# Designing a minibinder for a PadR-like regulator

The target is a transcriptional regulator of the PadR-like family from Agrococcus jejuensis.

Target sequence: MLTPLQIATLGVLAEEPRHPYDCYRLLMHRRADRVVRIKTGTLYHSIARLEAEGLVAEVGTDREGNRPERTTYRITDDGRSALEAQLRTMLAEPVEEHPPFRLAISEAHNLPRDAVVAALGERVAALEAAATEMADAADDLGSTDLPEAVWLELALELRLTRAEADWTRETAARIDSGDIPWDLVFSPERRAAQQAALDA

Starting binder sequence: SLIKLMEFIVEFFEEGGDNLDKALIQFAAEIGDDDDDDDDDEADELLEKLLEADEDELAELKEELKKELKKEEKK

This is the structural model for those sequences.
Amino acid sequence: MLTPLQIATLGVLAEEPRHPYDCYRLLMHRRADRVVRIKTGTLYHSIARLEAEGLVAEVGTDREGNRPERTTYRITDDGRSALEAQLRTMLAEPVEEHPPFRLAISEAHNLPRDAVVAALGERVAALEAAATEMADAADDLGSTDLPEAVWLELALELRLTRAEADWTRETAARIDSGDIPWDLVFSPERRAAQQAALDA
Amino acid sequence: SLIKLMEFIVEFFEEGGDNLDKALIQFAAEIGDDDDDDDDDEADELLEKLLEADEDELAELKEELKKELKKEEKK
Repeated sequence: MLTPLQIATLGVLAEEPRHPYDCYRLLMHRRADRVVRIKTGTLYHSIARLEAEGLVAEVGTDREGNRPERTTYRITDDGRSALEAQLRTMLAEPVEEHPPFRLAISEAHNLPRDAVVAALGERVAALEAAATEMADAADDLGSTDLPEAVWLELALELRLTRAEADWTRETAARIDSGDIPWDLVFSPERRAAQQAALDA
Repeated sequence: SLIKLMEFIVEFFEEGGDNLDKALIQFAAEIGDDDDDDDDDEADELLEKLLEADEDELAELKEELKKELKKEEKK
């Protein structure tokens, strides 16, 4: 099974052969660090592993200026097959995730109304700032000849961020207004009903 | 680790190293996956400095690392 960084590395090598450091620079330029942890050392380790598994291969060497000689690597046919198989699975099969925010929302009734509304307001402000940054990045990419197919991740993240901001804003307003009651009382009748449901 | 990377860099240039990428690939394969994140940040900065340096900067880096390694040996 390929690691996330191995997938990203194979992805840039599938476009054309490259030096290892150029793979790192290109991935960082494209902000792949949004979806995978990327460090220079771990990228070199990933290439070492991919080469050992026959998924990439050395093509040749060159010298740029007075620097030490650099080696160009390419993706192999086995590398393309491995990349394609894993991408197909990752695209088709949802993975269960446990974002901390969903847990916090499920337990928010443990806080007073005012505390929840204030915290959600802070979250909305942070999400809206993030969405503005993503929208600006998308506008920059759209002003180039770069095909939309290569920045679909940003488009998805922007849409998800806006949707969360919208839901959070609406829900905070409904809590604040009393449209969602916040004075929960665990009466003996409610406790008994809950116990009866568990015993069924 | 940072120290192992420093030793690698000095040895690479003292042996008349020719192909940095191949040497780094072999180095990375030999040390394996290191989970010490504090050391990794400093090592990653050093590695980027190495990979971006021009000829004059490489000469300065080699001498600086020799000094640092001498200090570590005396500890």

All structures and outcomes here are computed predictions, not laboratory measurements.

## The surface around target Y44 and H45

Trial 1 makes the mutation D33S, and predicted binding is unchanged. D33, in a binder loop, only grazes target H45, and serine makes no steady contact, so there seems little to lose. The starting design remains the best design so far.

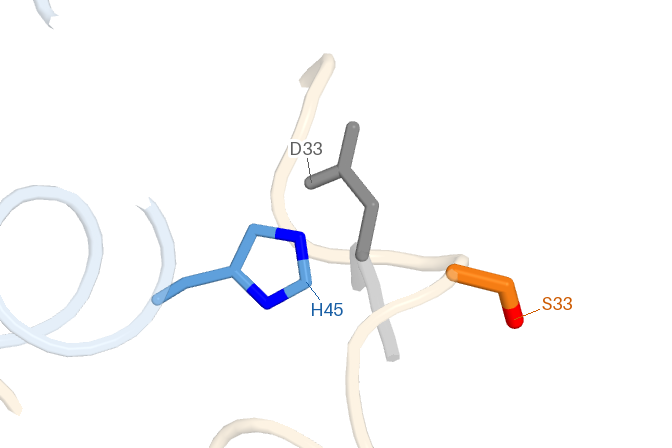
D33S beside target H45, with the old side chain in gray, the new one in orange and target residues in blue. In every panel, a dashed line is a polar contact in that particular model; the text counts only contacts that most of the models share.

Trial 2, D21E+E48Q, also leaves predicted binding unchanged and is not kept. On binder helix 2, E21 retains the hydrogen bond to target Y44 and gains a salt bridge to target R70, but loses contact with target T71. On helix 3, Q48 still hydrogen-bonds to target Y24 and now reaches target T40. Gains and losses may cancel.

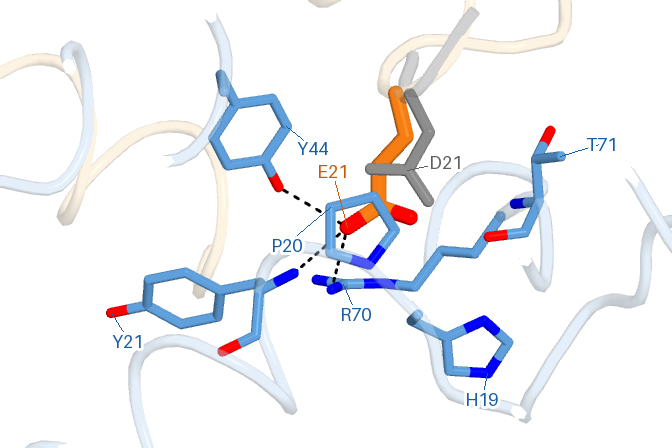
D21E among target P20, Y44, R70 and T71.

Trial 3, L51N, comes out level in the prediction and is set aside. L51, on binder helix 3, lies against target Y21 and Y44. Asparagine stays against the first ring and hydrogen-bonds to target Y44 and R70, apparently an even trade of nonpolar contact for polar bonds.

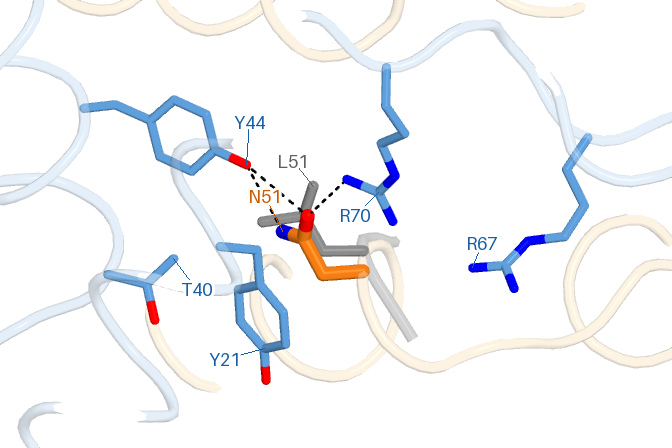
L51N near target Y21, Y44, R67 and R70.

In trial 4, L47M leaves predicted binding unchanged. Leucine on binder helix 3 touches target T40, and the longer methionine also reaches target Y44. Meanwhile, binder F12 and F13 on helix 1 lose contact with target P68, perhaps offsetting the gain. Leucine stays.

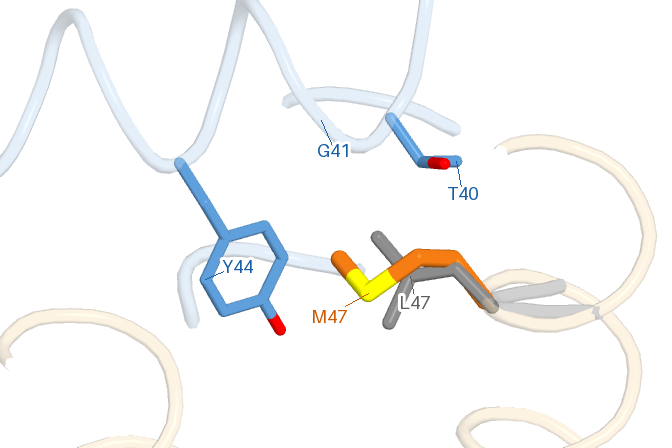
L47M beside target T40, G41 and Y44.

Trial 5 makes L51F, and predicted binding is improved. Phenylalanine keeps the contacts with target Y21 and Y44 and also rests against target R70, although the backbone hydrogen bond to that arginine is lost. A broad aromatic ring plausibly fits between tyrosines better than leucine does. This becomes the best design so far.

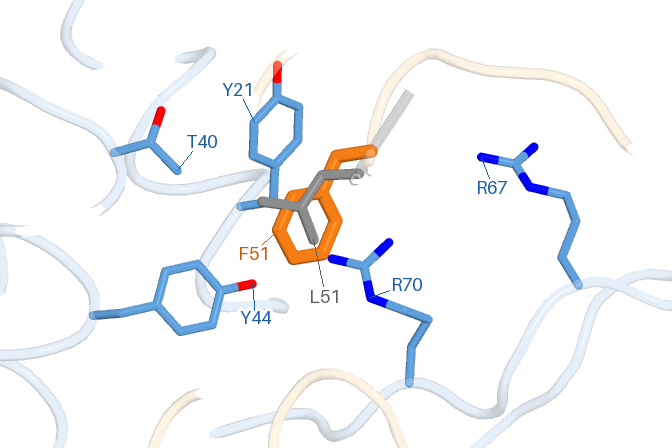
L51F among target Y21, Y44 and R70.

## The target loop around P68 and the interface rim

Trial 6 combines F51N+E55L, with no change in predicted binding. Binder N51 hydrogen-bonds to target Y44 and R70. On helix 4, where E55 contacted target N66, leucine lies along target N66, R67 and P68. That packing may compensate for the missing ring, but the pair does not separate the effects. Neither mutation is kept.

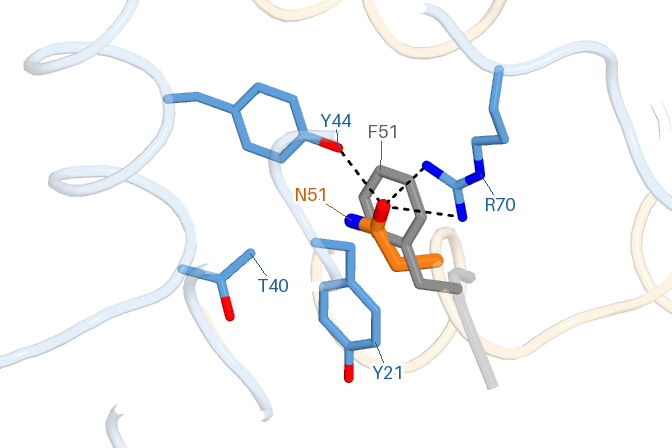
F51N near target Y21, Y44 and R70.

Trial 7, L20I+D33S, ties with the best design so far in the prediction and is dropped. Isoleucine on binder helix 2 preserves leucine's contact with target P68 and its backbone hydrogen bond to target E69. Binder S33 gives up the hydrogen bond that D33 makes to target H45 in this design, at no evident cost.

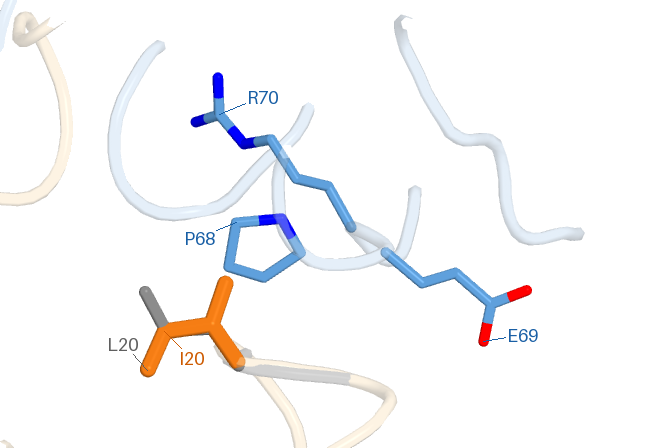
L20I beside target P68, E69 and R70.

Trial 8, E52L+E55R, is expected to give a weaker binder. E52, on binder helix 3, touches target Y21 and hydrogen-bonds to it, whereas leucine offers only a backbone bond to target R67. Binder R55 stays against target N66 but loses the bond to its backbone, and binder E48 lets go of target Y24. The lost polar contacts may explain the result, though neither mutation is isolated. Both are discarded.

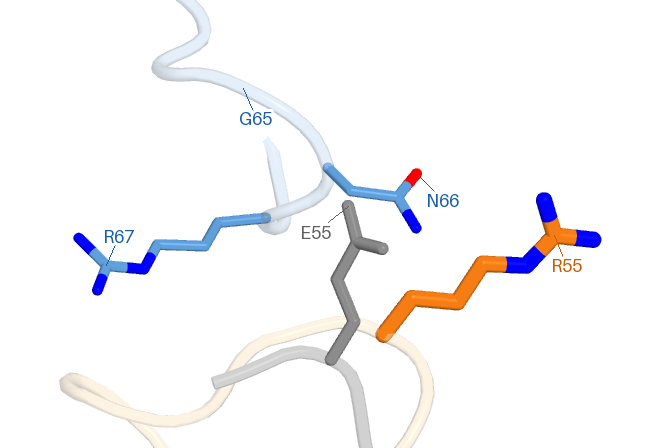
E55R beside target G65, N66 and R67.

Trial 9 applies D33S alone to the F51 design, and predicted binding is unchanged. The hydrogen bond to target H45 again disappears, suggesting that it contributes little. The binder keeps D33.

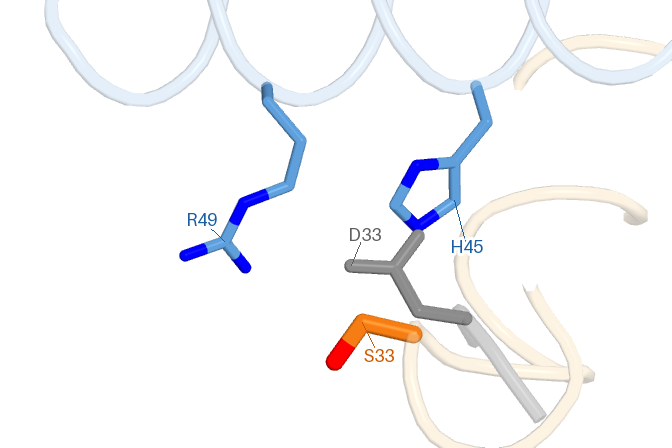
D33S near target H45 and R49.

## Where binder helices 2 and 3 meet the target helices

Trial 10, I25V+E48H, comes out ahead in the prediction. On binder helix 2, the smaller valine still fits against target Y44, I47 and A48 but no longer reaches Y73. Binder H48 keeps glutamate's contacts with target Y24 and adds a hydrogen bond to target Y21. A polar ring may suit these tyrosines, but either mutation could be responsible. Both are carried forward.

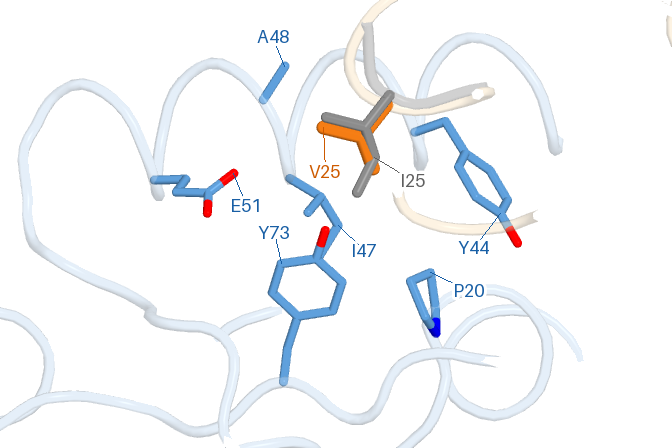
I25V among target Y44, I47, A48 and Y73.

With A28G+E55L in trial 11, predicted binding is greatly reduced. A28, on binder helix 2, nestles against target Y44 and H45, while glycine retains only a backbone hydrogen bond to the histidine. Binder L55 lies along the target loop much as in trial 6. Glycine, which removes packing and tends to destabilize helices, is therefore the likelier cause, although it is not tested alone. The pair is rejected.

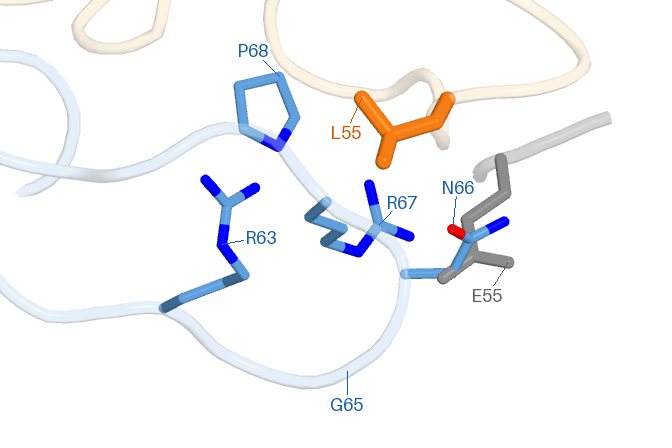
E55L alongside target N66, R67 and P68.

Trial 12, F13L+K22R+A28N, comes out behind in the prediction. Binder L13 loses phenylalanine's contact with target P68. On helix 2, R22 preserves the salt bridge to target E58, and N28 preserves the contacts with target Y44 and H45. The lost proline contact or a polar amide at a packing site could be costly, but the contacts do not settle which. None is kept.

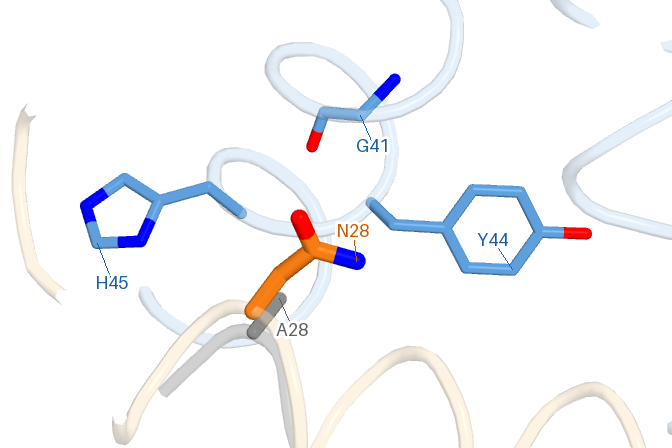
A28N beside target G41, Y44 and H45.

Trial 13, L20I+A28M+D44E, is expected to give a stronger binder. Binder I20 restores a contact with target P68 that lapsed in trial 10, and M28 extends across target G41 as well as Y44 and H45. On binder helix 3, E44 holds target K39 and T40 as aspartate did, and its longer side chain also hydrogen-bonds to target Y24. Fuller coverage of the surface may explain the gain, with no single mutation credited. All three enter the best design so far.

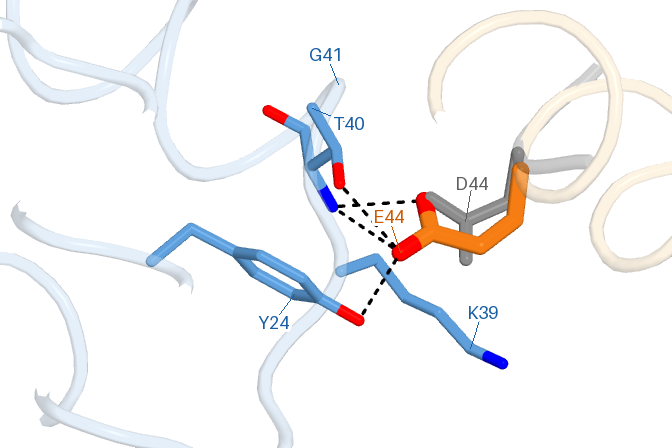
D44E among target Y24, K39, T40 and G41.

## The target tyrosines and their flanking loops

In trial 14, M28G+D33S+F51S falls far behind in the prediction and is discarded. Binder G28 loses all of methionine's packing. Binder S51 still touches target Y21 but meets target Y44 only through a hydrogen bond. Since D33S was neutral alone, stripping the large side chains from around target Y44 probably accounts for the drop.

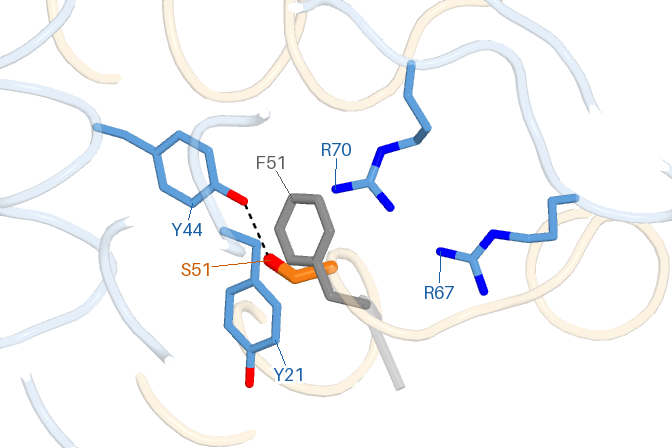
F51S near target Y21, Y44, R67 and R70.

Trial 15 makes the reversion F51L, and predicted binding is reduced. Leucine contacts the same target residues, including Y21 and Y44, so its partners alone do not explain the loss; elsewhere, binder F12 and F13 leave target P68. Together with trial 5, the result suggests that the ring fills this site better. F51 stays.

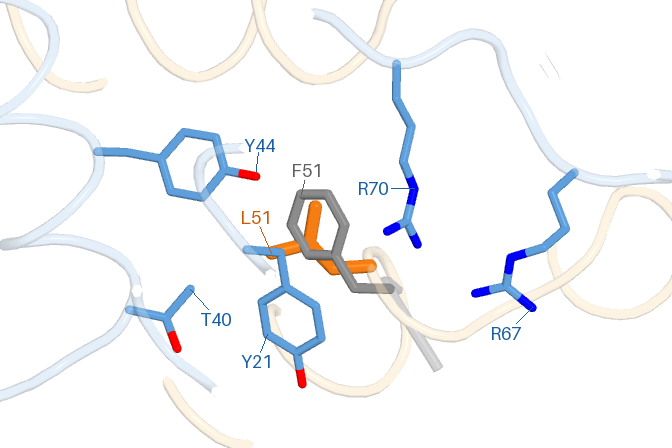
F51L among target Y21, Y44, R67 and R70.

Trial 16, E44P, is expected to give a much weaker binder. Glutamate links to target Y24, K39 and T40, whereas the proline variant cannot be placed reliably on the target at all. Proline lacks both the carboxylate and a backbone amide hydrogen, so it probably removes those bonds and distorts binder helix 3. E44 is retained.

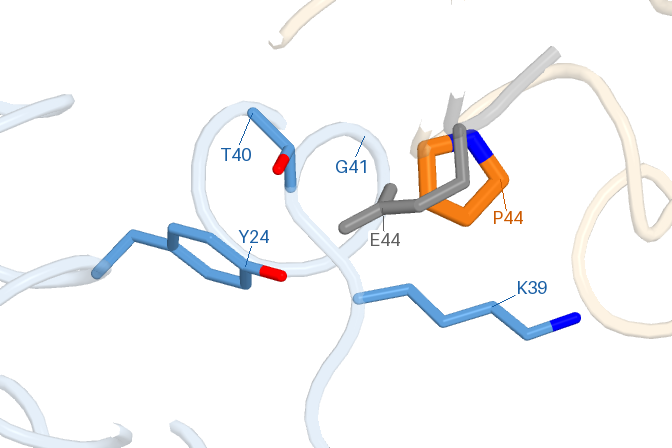
E44P with target Y24, K39, T40 and G41.

Trial 17 makes L58Y, and predicted binding is unchanged. L58, on binder helix 4, only brushes target R67 and P68, while tyrosine settles against them. Binder F51 meanwhile trades its backbone hydrogen bonds to that loop for packing against target R70. The added contact brings no evident benefit, and leucine stays.

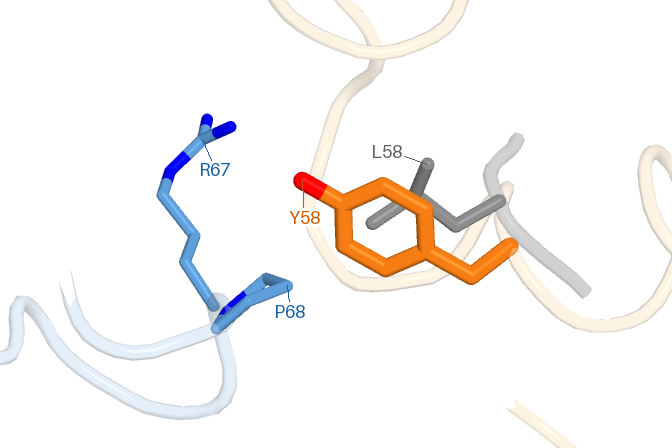
L58Y beside target R67 and P68.

## The whole interface

The best design overall comes from trial 13. It carries L20I+I25V+A28M+D44E+E48H+L51F, has a confidently modelled interface, and is expected to be a much stronger binder than the starting design.

Final binder sequence: SLIKLMEFIVEFFEEGGDNIDKALVQFMAEIGDDDDDDDDDEAEELLHKLFEADEDELAELKEELKKELKKEEKK

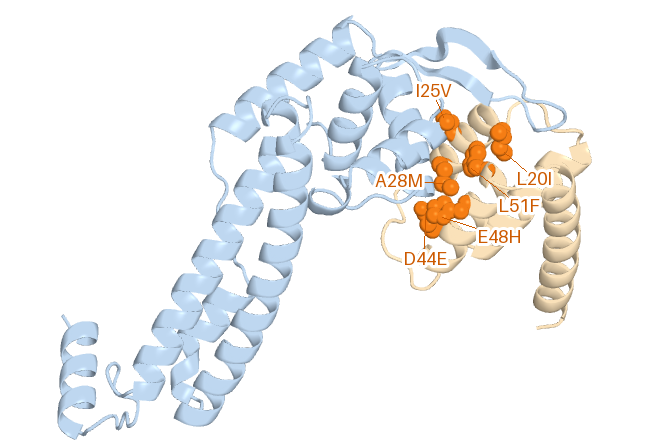
The final complex, with the target in pale blue, the binder in pale orange and side chains that differ from the start as orange spheres.

The predictions favor a binder that surrounds target Y44 with nonpolar side chains, here L24, V25, M28 and F51. The clearest preference is for phenylalanine over leucine at binder position 51, between target Y21 and Y44. Support for V25 and M28 comes only from combined mutations.

Beside this core, the favored design has polar side chains that reach the target's hydroxyl groups: E44 and H48 for target Y24 and T40, and E52 for target Y21. Binder D21 hydrogen-bonds to target Y44, and binder K22 and D41 pair with the opposite charges of target E58 and K39. The target loop is held by nonpolar F12, F13 and I20 against its P68 and by backbone bonds to its E69, although the individual worth of these contacts is not established.

Binder positions 33, 47 and 58 tolerate the substitutions tried, without predicted gain. The predictions disfavor proline at binder position 44 and, on the evidence of combined mutations, glycine at 28, serine at 51 and replacing both E52 and E55. Overall, they favor intact helices that pack closely around target Y44 and keep polar partners for the neighboring tyrosines.